Q: The target is collagenase from Hathewaya histolytica, possibly a single domain of it: GGTISNNKAPIAKVTGPSTGAVGRNIEFSGKDSKDEDGKIVSYDWDFGDGATSRGKNSVHAYKKAGTYNVTLKVTDDKGATATESFTIEIKN

The starting binder is a nanobody: QVQLQESGGGLVQAGGSLRLSCAASGNTDALKNAGWYRQAPGKEREFVAAIFSDDDTVYADSVKGRFTISRDNAKNTVYLQMNSLKPEDTAVYYCASIYSGYWGQGTQVTVSS

Predicted complex (target, then binder):
Amino acid sequence: GGTISNNKAPIAKVTGPSTGAVGRNIEFSGKDSKDEDGKIVSYDWDFGDGATSRGKNSVHAYKKAGTYNVTLKVTDDKGATATESFTIEIKN
Amino acid sequence: QVQLQESGGGLVQAGGSLRLSCAASGNTDALKNAGWYRQAPGKEREFVAAIFSDDDTVYADSVKGRFTISRDNAKNTVYLQMNSLKPEDTAVYYCASIYSGYWGQGTQVTVSS
């Protein structure tokens, strides 16, 4: 996970498939991320292939087969962050 | 496609005020959950202020009491009133839709000492 400070740290939560196909759009969601004492004010995605995106939901297509580490970083209104990573396997 | 356009930046002396505007175009709810962010040279982007669909507002600690975010739904526009500006507020300011991931091109604010 990410950096946690006291009881105001956010929780990053990634929803998405564990497998996909080259060239096909894959949807990822941070909709279950939360901050009990504050507000999440940014969502930053890293898809593990050099591409990034912003927003609670994201769509990405991979150009090569392989295993990729997808990371969501959420930031709250106090600057505290959290991350969750998860692996997707992309096949031809 | 949603486009966000910031305006109102410029050069101002410390202690002065500026009002930034962010107008959204396209048929969208992009500014229902809107935020202002800033990035100074050599620094990471940081959160400044947000307004949510229930009109709740949140501010970074560094700007509380000096900056006010507001929204005009009829104009599809979000504002950032910046008072008591400090040289540390110098940055490019970006407007964004928090959940949809749309971002403006940014407007420069420079606060001289």

Where do they meet?

A: All structures and binding effects here are computed rather than measured. Numbering runs sequentially along each chain, not by an antibody scheme. The site spans target strand residues, including Val41, Tyr43, Arg54 and Asn57, and loop residues, including Lys39, Lys56 and Asp77. The binder meets it with its CDR2 and CDR3 loops and part of its framework.

Q: What would you expect from methionine in place of the binder's Tyr99 and serine in place of Gly101, both in CDR3?

A: Expect much weaker binding. Tyr99 rests against target Tyr43 and Lys56, with a backbone hydrogen bond to the latter, while Gly101 grazes target Arg54 and Gly55. The variant has no reliable predicted placement, and neither change can be blamed alone.

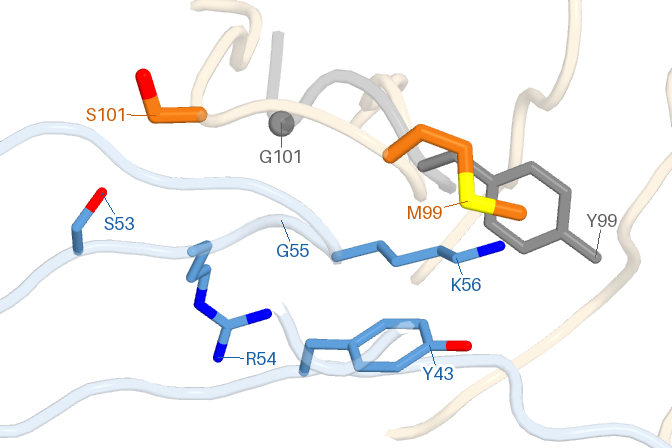
Methionine in place of Tyr99 and serine in place of Gly101, old side chains gray and new orange, with target Tyr43, Arg54 and Lys56 in blue. Dashes in these pictures mark polar contacts in a single prediction; the description keeps to bonds found in a majority of the models.

Q: Where does a variant with asparagine in place of Asp54 and phenylalanine in place of Tyr99 stand?

A: Far behind the parent sequence in predicted binding. Asp54, in CDR2, loses its charge near target Lys39, which it only brushes, and Tyr99 loses its hydroxyl. No dependable complex emerges to show which matters.

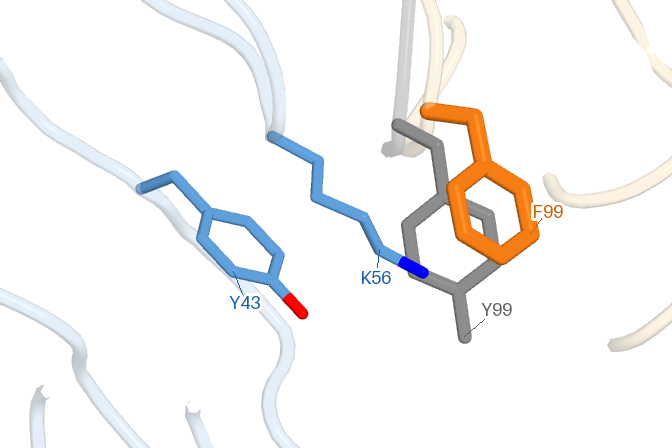
Phenylalanine in place of Tyr99, overlaid on the parent structure beside target Tyr43 and Lys56.

Q: Does aspartate in place of Tyr59, with leucine in place of Ile98, make the binder stick better?

A: No, predicted binding is far worse. Tyr59 in CDR2 skims target Asp77, and Ile98 in CDR3 sits against target Val41. Charge repulsion or an altered hydrophobic fit could be responsible, but the variant's placement is uncertain.

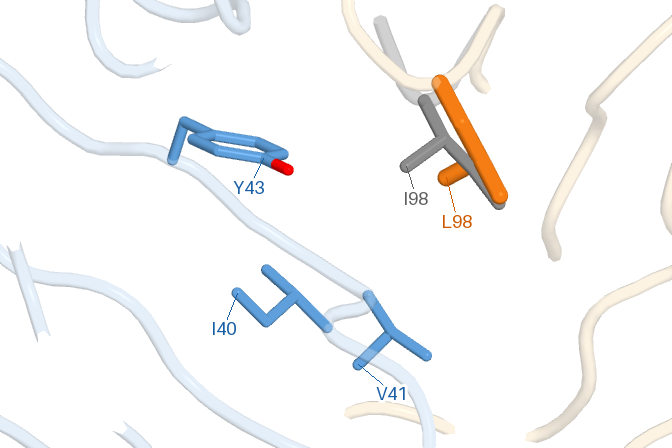
Leucine in place of Ile98, overlaid on the parent structure near target Val41 and Tyr43.

Q: What do proline in place of Val58, in CDR2, and aspartate in place of Tyr99 do to affinity?

A: They raise predicted affinity, and both enter the parent sequence. Pro58 lies against target Lys39 and Asp77, as valine does. Asp99 gives up the contact with target Tyr43 but keeps the backbone bond to target Lys56, adding a salt bridge to that lysine and backbone hydrogen bonding to target Asn57. An acid plausibly suits this basic patch, though the two changes are not separated. Elsewhere, the salt bridge to target Lys39 passes from binder Asp56 to Asp54, and binder Phe52 reaches target Val41.

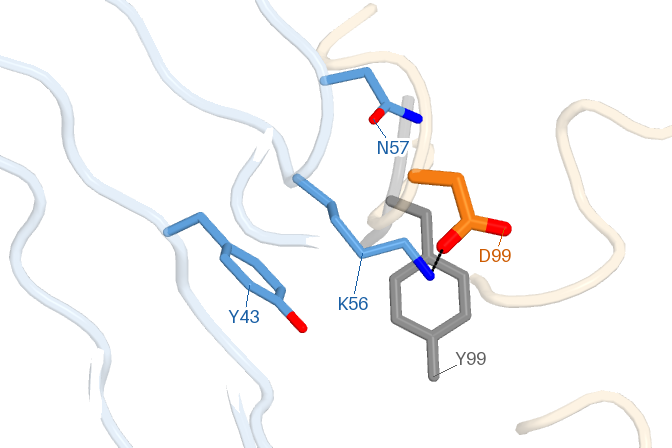
Aspartate in place of Tyr99, with target Tyr43, Lys56 and Asn57.

Q: What should I expect from glutamine in place of Asp56?

A: Expect roughly unchanged binding, so Asp56 stays. Both side chains lean on target Lys39. In this parent sequence, the CDR2 aspartate has no salt bridge to lose, which may explain the tolerance.

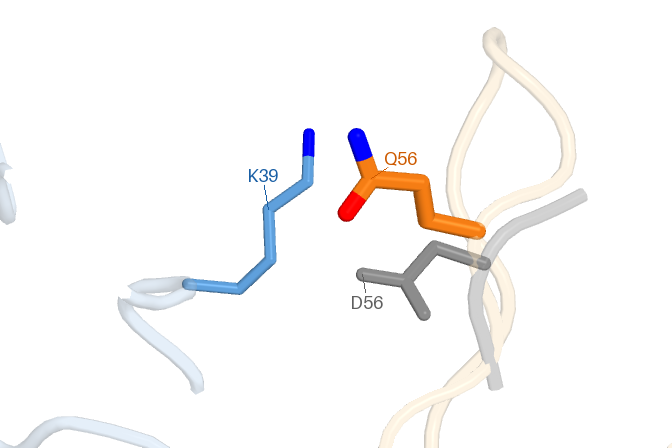
Glutamine in place of Asp56, beside target Lys39.

Q: Where does leucine in place of Phe52, with glycine in place of Pro58, leave the binder?

A: Far behind the parent sequence, by prediction, with no trustworthy bound structure. Phe52 covers target Lys39 and Val41, and Pro58 meets target Lys39 and Asp77. Smaller residues may remove packing, and glycine may loosen CDR2.

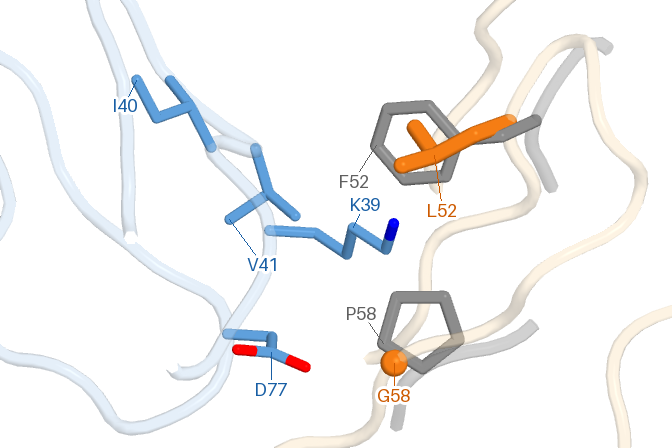
Leucine in place of Phe52 and glycine in place of Pro58, with target Lys39, Val41 and Asp77.

Q: Does tyrosine in place of Ser100 improve binding?

A: No, predicted binding stays about where it was, and serine remains. This CDR3 residue grazes target Asn57, and the ring adds only a glancing contact with target Gly55, suggesting a peripheral position.

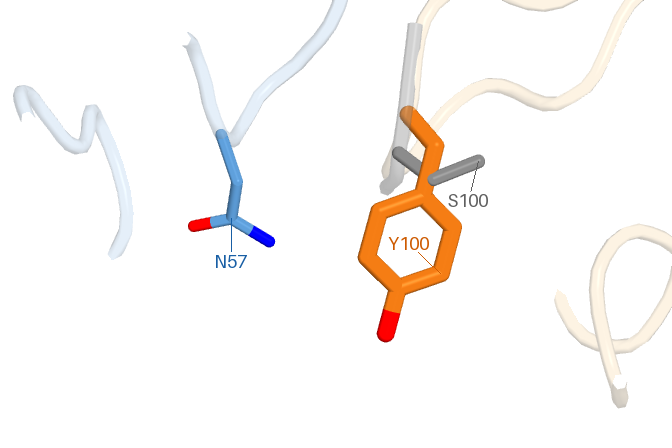
Tyrosine in place of Ser100, near target Asn57.

Q: How do leucine in place of Pro58 and tyrosine in place of Asp99 affect affinity?

A: They sharply reduce predicted affinity, leaving no convincing complex. Restoring tyrosine removes the charge that pairs with target Lys56, while leucine adds bulk beside target Lys39 and Asp77. Either could contribute.

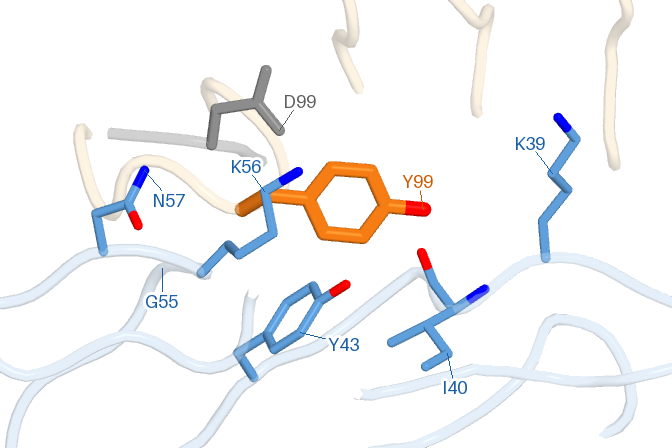
Tyrosine in place of Asp99, overlaid on the parent structure near target Tyr43, Lys56 and Asn57.

Q: What would you expect with proline in place of Gly101?

A: Expect stronger binding, probably, so Pro101 joins the parent sequence. Glycine's light contacts with target Arg54 and Gly55 now extend to target Ser53 and Asn57, and binder Asp56 regains its salt bridge to target Lys39. Proline restricts the backbone, so it may help by steadying CDR3.

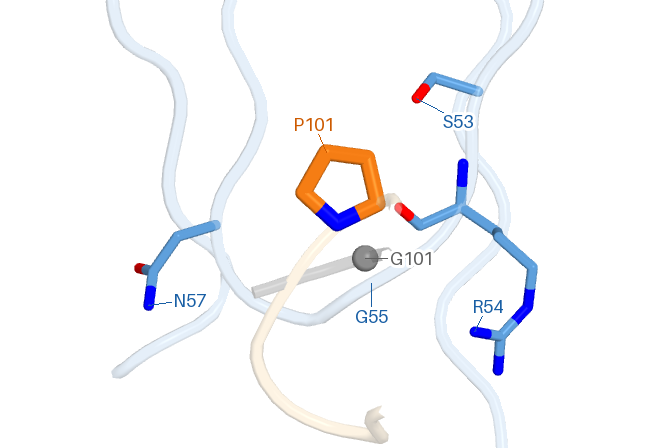
Proline in place of Gly101, with target Ser53, Arg54, Gly55 and Asn57.

Q: How does a variant with glutamine in place of Ile98 and tryptophan in place of Ser100 compare?

A: It is predicted to fall far behind the parent sequence. Ile98 by now nestles against target Tyr43; glutamine loses that contact while keeping the backbone bond to target Lys56. Trp100 presses on target Asn57, which serine only brushes, and binder Phe47 loses contact with target Asp77. Lost hydrophobic packing is one plausible cause.

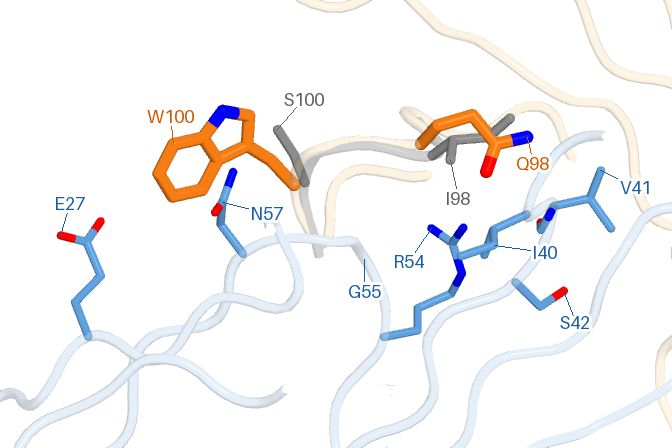
Glutamine in place of Ile98 and tryptophan in place of Ser100, with target Val41, Arg54 and Asn57.

Q: Does the binder stick better with arginine in place of Pro58 and tyrosine in place of Ser100?

A: Yes, predicted binding improves, and both are carried forward. Arg58 keeps proline's contact with target Asp77 and adds a salt bridge to it, while also lying against the like-charged target Lys39. Binder Phe52 and Asp56 lose their packing against target Val41 and Lys39, respectively. Tyr100 only skims the surface and makes little difference in the earlier single change, so arginine is the likelier contributor.

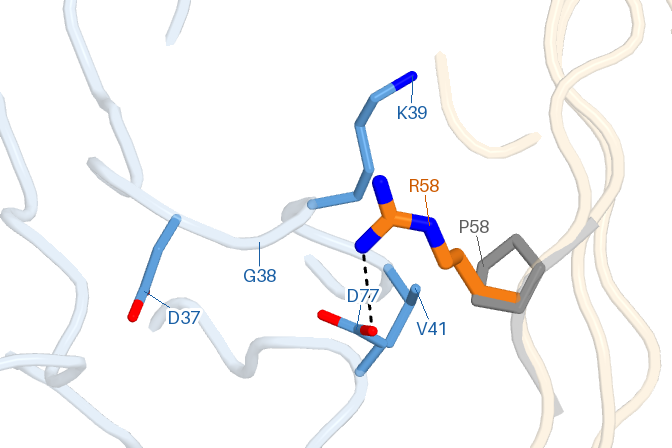
Arginine in place of Pro58, with target Lys39 and Asp77.

Q: What happens to affinity with glutamate in place of Tyr59 and threonine in place of Asp99?

A: Predicted affinity drops steeply, and the binder cannot be placed reliably. Threonine cannot form Asp99's salt bridge to target Lys56, and glutamate brings a negative charge to a position bordering target Asp77. Both may be unfavorable.

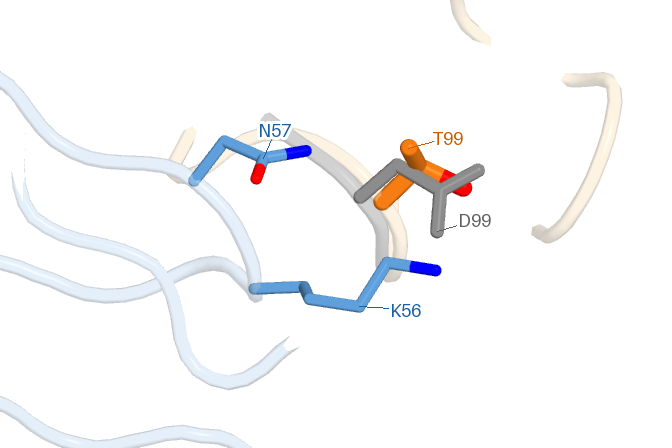
Threonine in place of Asp99, overlaid on the parent structure beside target Lys56 and Asn57.

Q: What would you expect from asparagine in place of Asp56?

A: Expect weaker binding. Asp56 now forms a salt bridge with target Lys39, which the similarly sized but neutral asparagine hardly reaches. The charge seems to matter when that bridge is present, consistent with glutamine being tolerated when it is absent.

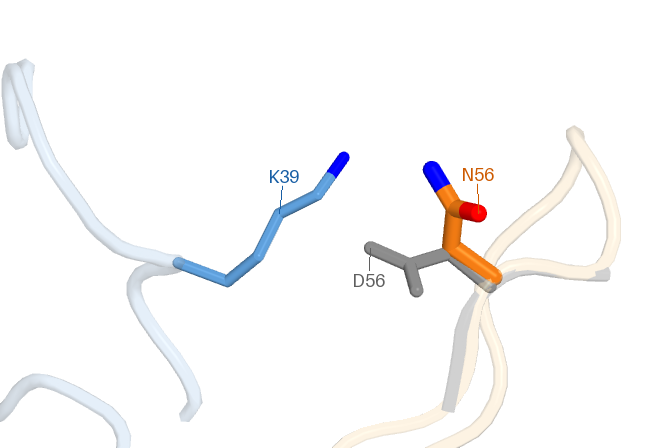
Asparagine in place of Asp56, beside target Lys39.

Q: Where does tyrosine in place of Arg58, with phenylalanine in place of Ile98, stand?

A: Far behind the parent sequence in modelled binding. Tyrosine lacks the charge that pairs with target Asp77, and phenylalanine may be too bulky for isoleucine's spot against target Tyr43. Without a credible bound structure, both explanations are tentative.

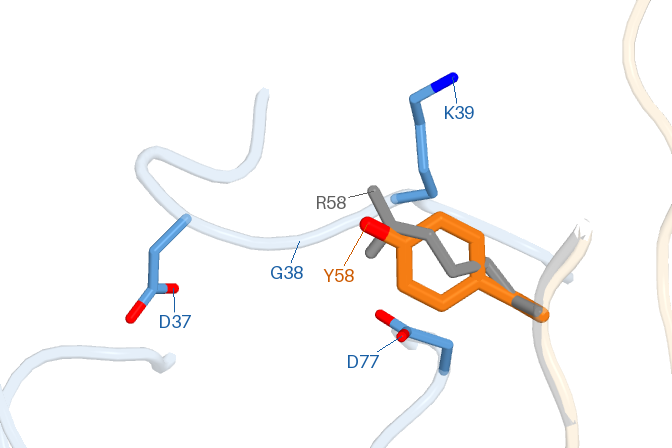
Tyrosine in place of Arg58, overlaid on the parent structure near target Lys39 and Asp77.

Q: Does isoleucine in place of Arg58 tighten binding?

A: No, predicted binding is much worse. Isoleucine still contacts target Lys39 and Asp77, but the salt bridge to the latter disappears, as does the one between binder Asp54 and target Lys39. Packing alone apparently cannot replace arginine in this parent sequence.

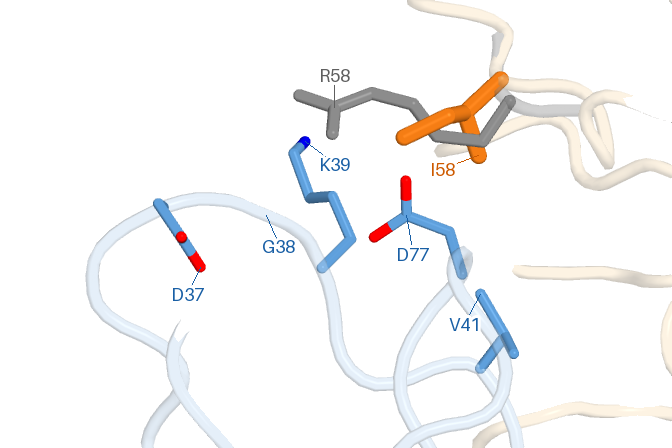
Isoleucine in place of Arg58, with target Lys39 and Asp77.

Q: What does glutamine in place of Tyr100 do to affinity?

A: It leaves predicted affinity about the same, and Tyr100 stays. Either residue only brushes the target from Arg54 to Asn57, again suggesting that this side chain contributes little.

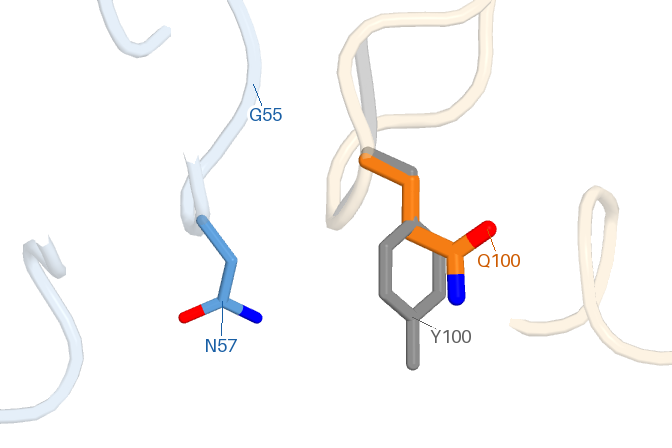
Glutamine in place of Tyr100, near target Gly55 and Asn57.

Q: What should I expect from asparagine in place of Tyr59 and histidine in place of Ile98?

A: Expect much weaker binding. Position 59 still grazes target Asp77. His98 keeps the backbone bond to target Lys56 but leaves target Tyr43 to lie against target Val41 and hydrogen-bond to its backbone. Binder Asp99 meanwhile loses its own backbone bond to target Lys56. The new contacts may come at the cost of CDR3's fit, though Asn59 could share the blame.

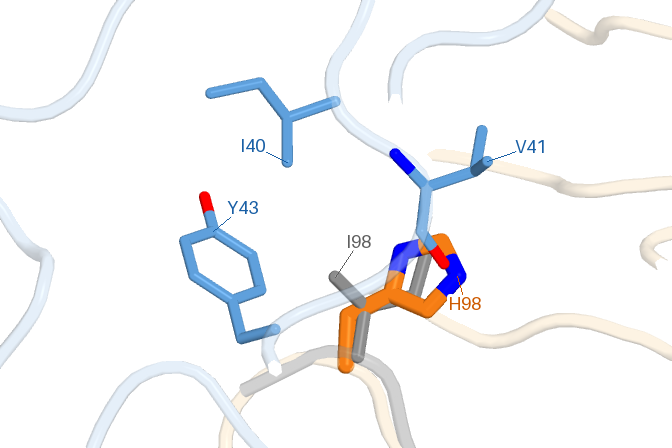
Histidine in place of Ile98, with target Ile40, Val41 and Tyr43.

Q: Which design is best overall?

A: The one carrying Arg58, Asp99, Tyr100 and Pro101, predicted to bind far better than the start and with a confidently modelled interface: QVQLQESGGGLVQAGGSLRLSCAASGNTDALKNAGWYRQAPGKEREFVAAIFSDDDTRYADSVKGRFTISRDNAKNTVYLQMNSLKPEDTAVYYCASIDYPYWGQGTQVTVSS

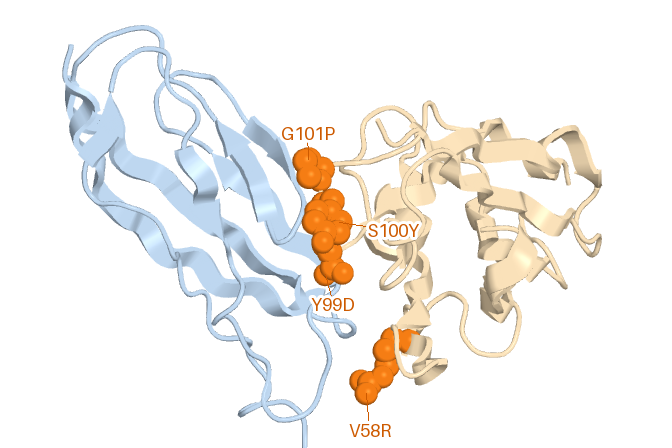
The whole final complex, target pale blue and binder pale orange, with side chains that differ from the start as orange spheres.

Q: What does this target want from a binder?

A: The predictions favor complementary charges: binder Asp54 and Asp56 at target Lys39, binder Arg58 at target Asp77, and binder Asp99 at target Lys56. In CDR3 they favor Ile98 against target Tyr43, backbone hydrogen bonds to target Lys56 and Asn57, and proline at 101. Binder Tyr37, Phe47 and Phe52 complete the interface around target Lys39, Val41 and Asp77, though none is changed alone. Binder position 100 accepts serine, tyrosine or glutamine.

The predictions argue against removing a charge that forms a salt bridge. Replacing binder Phe52, Tyr59 or Ile98 also looks risky, although that evidence comes entirely from paired changes.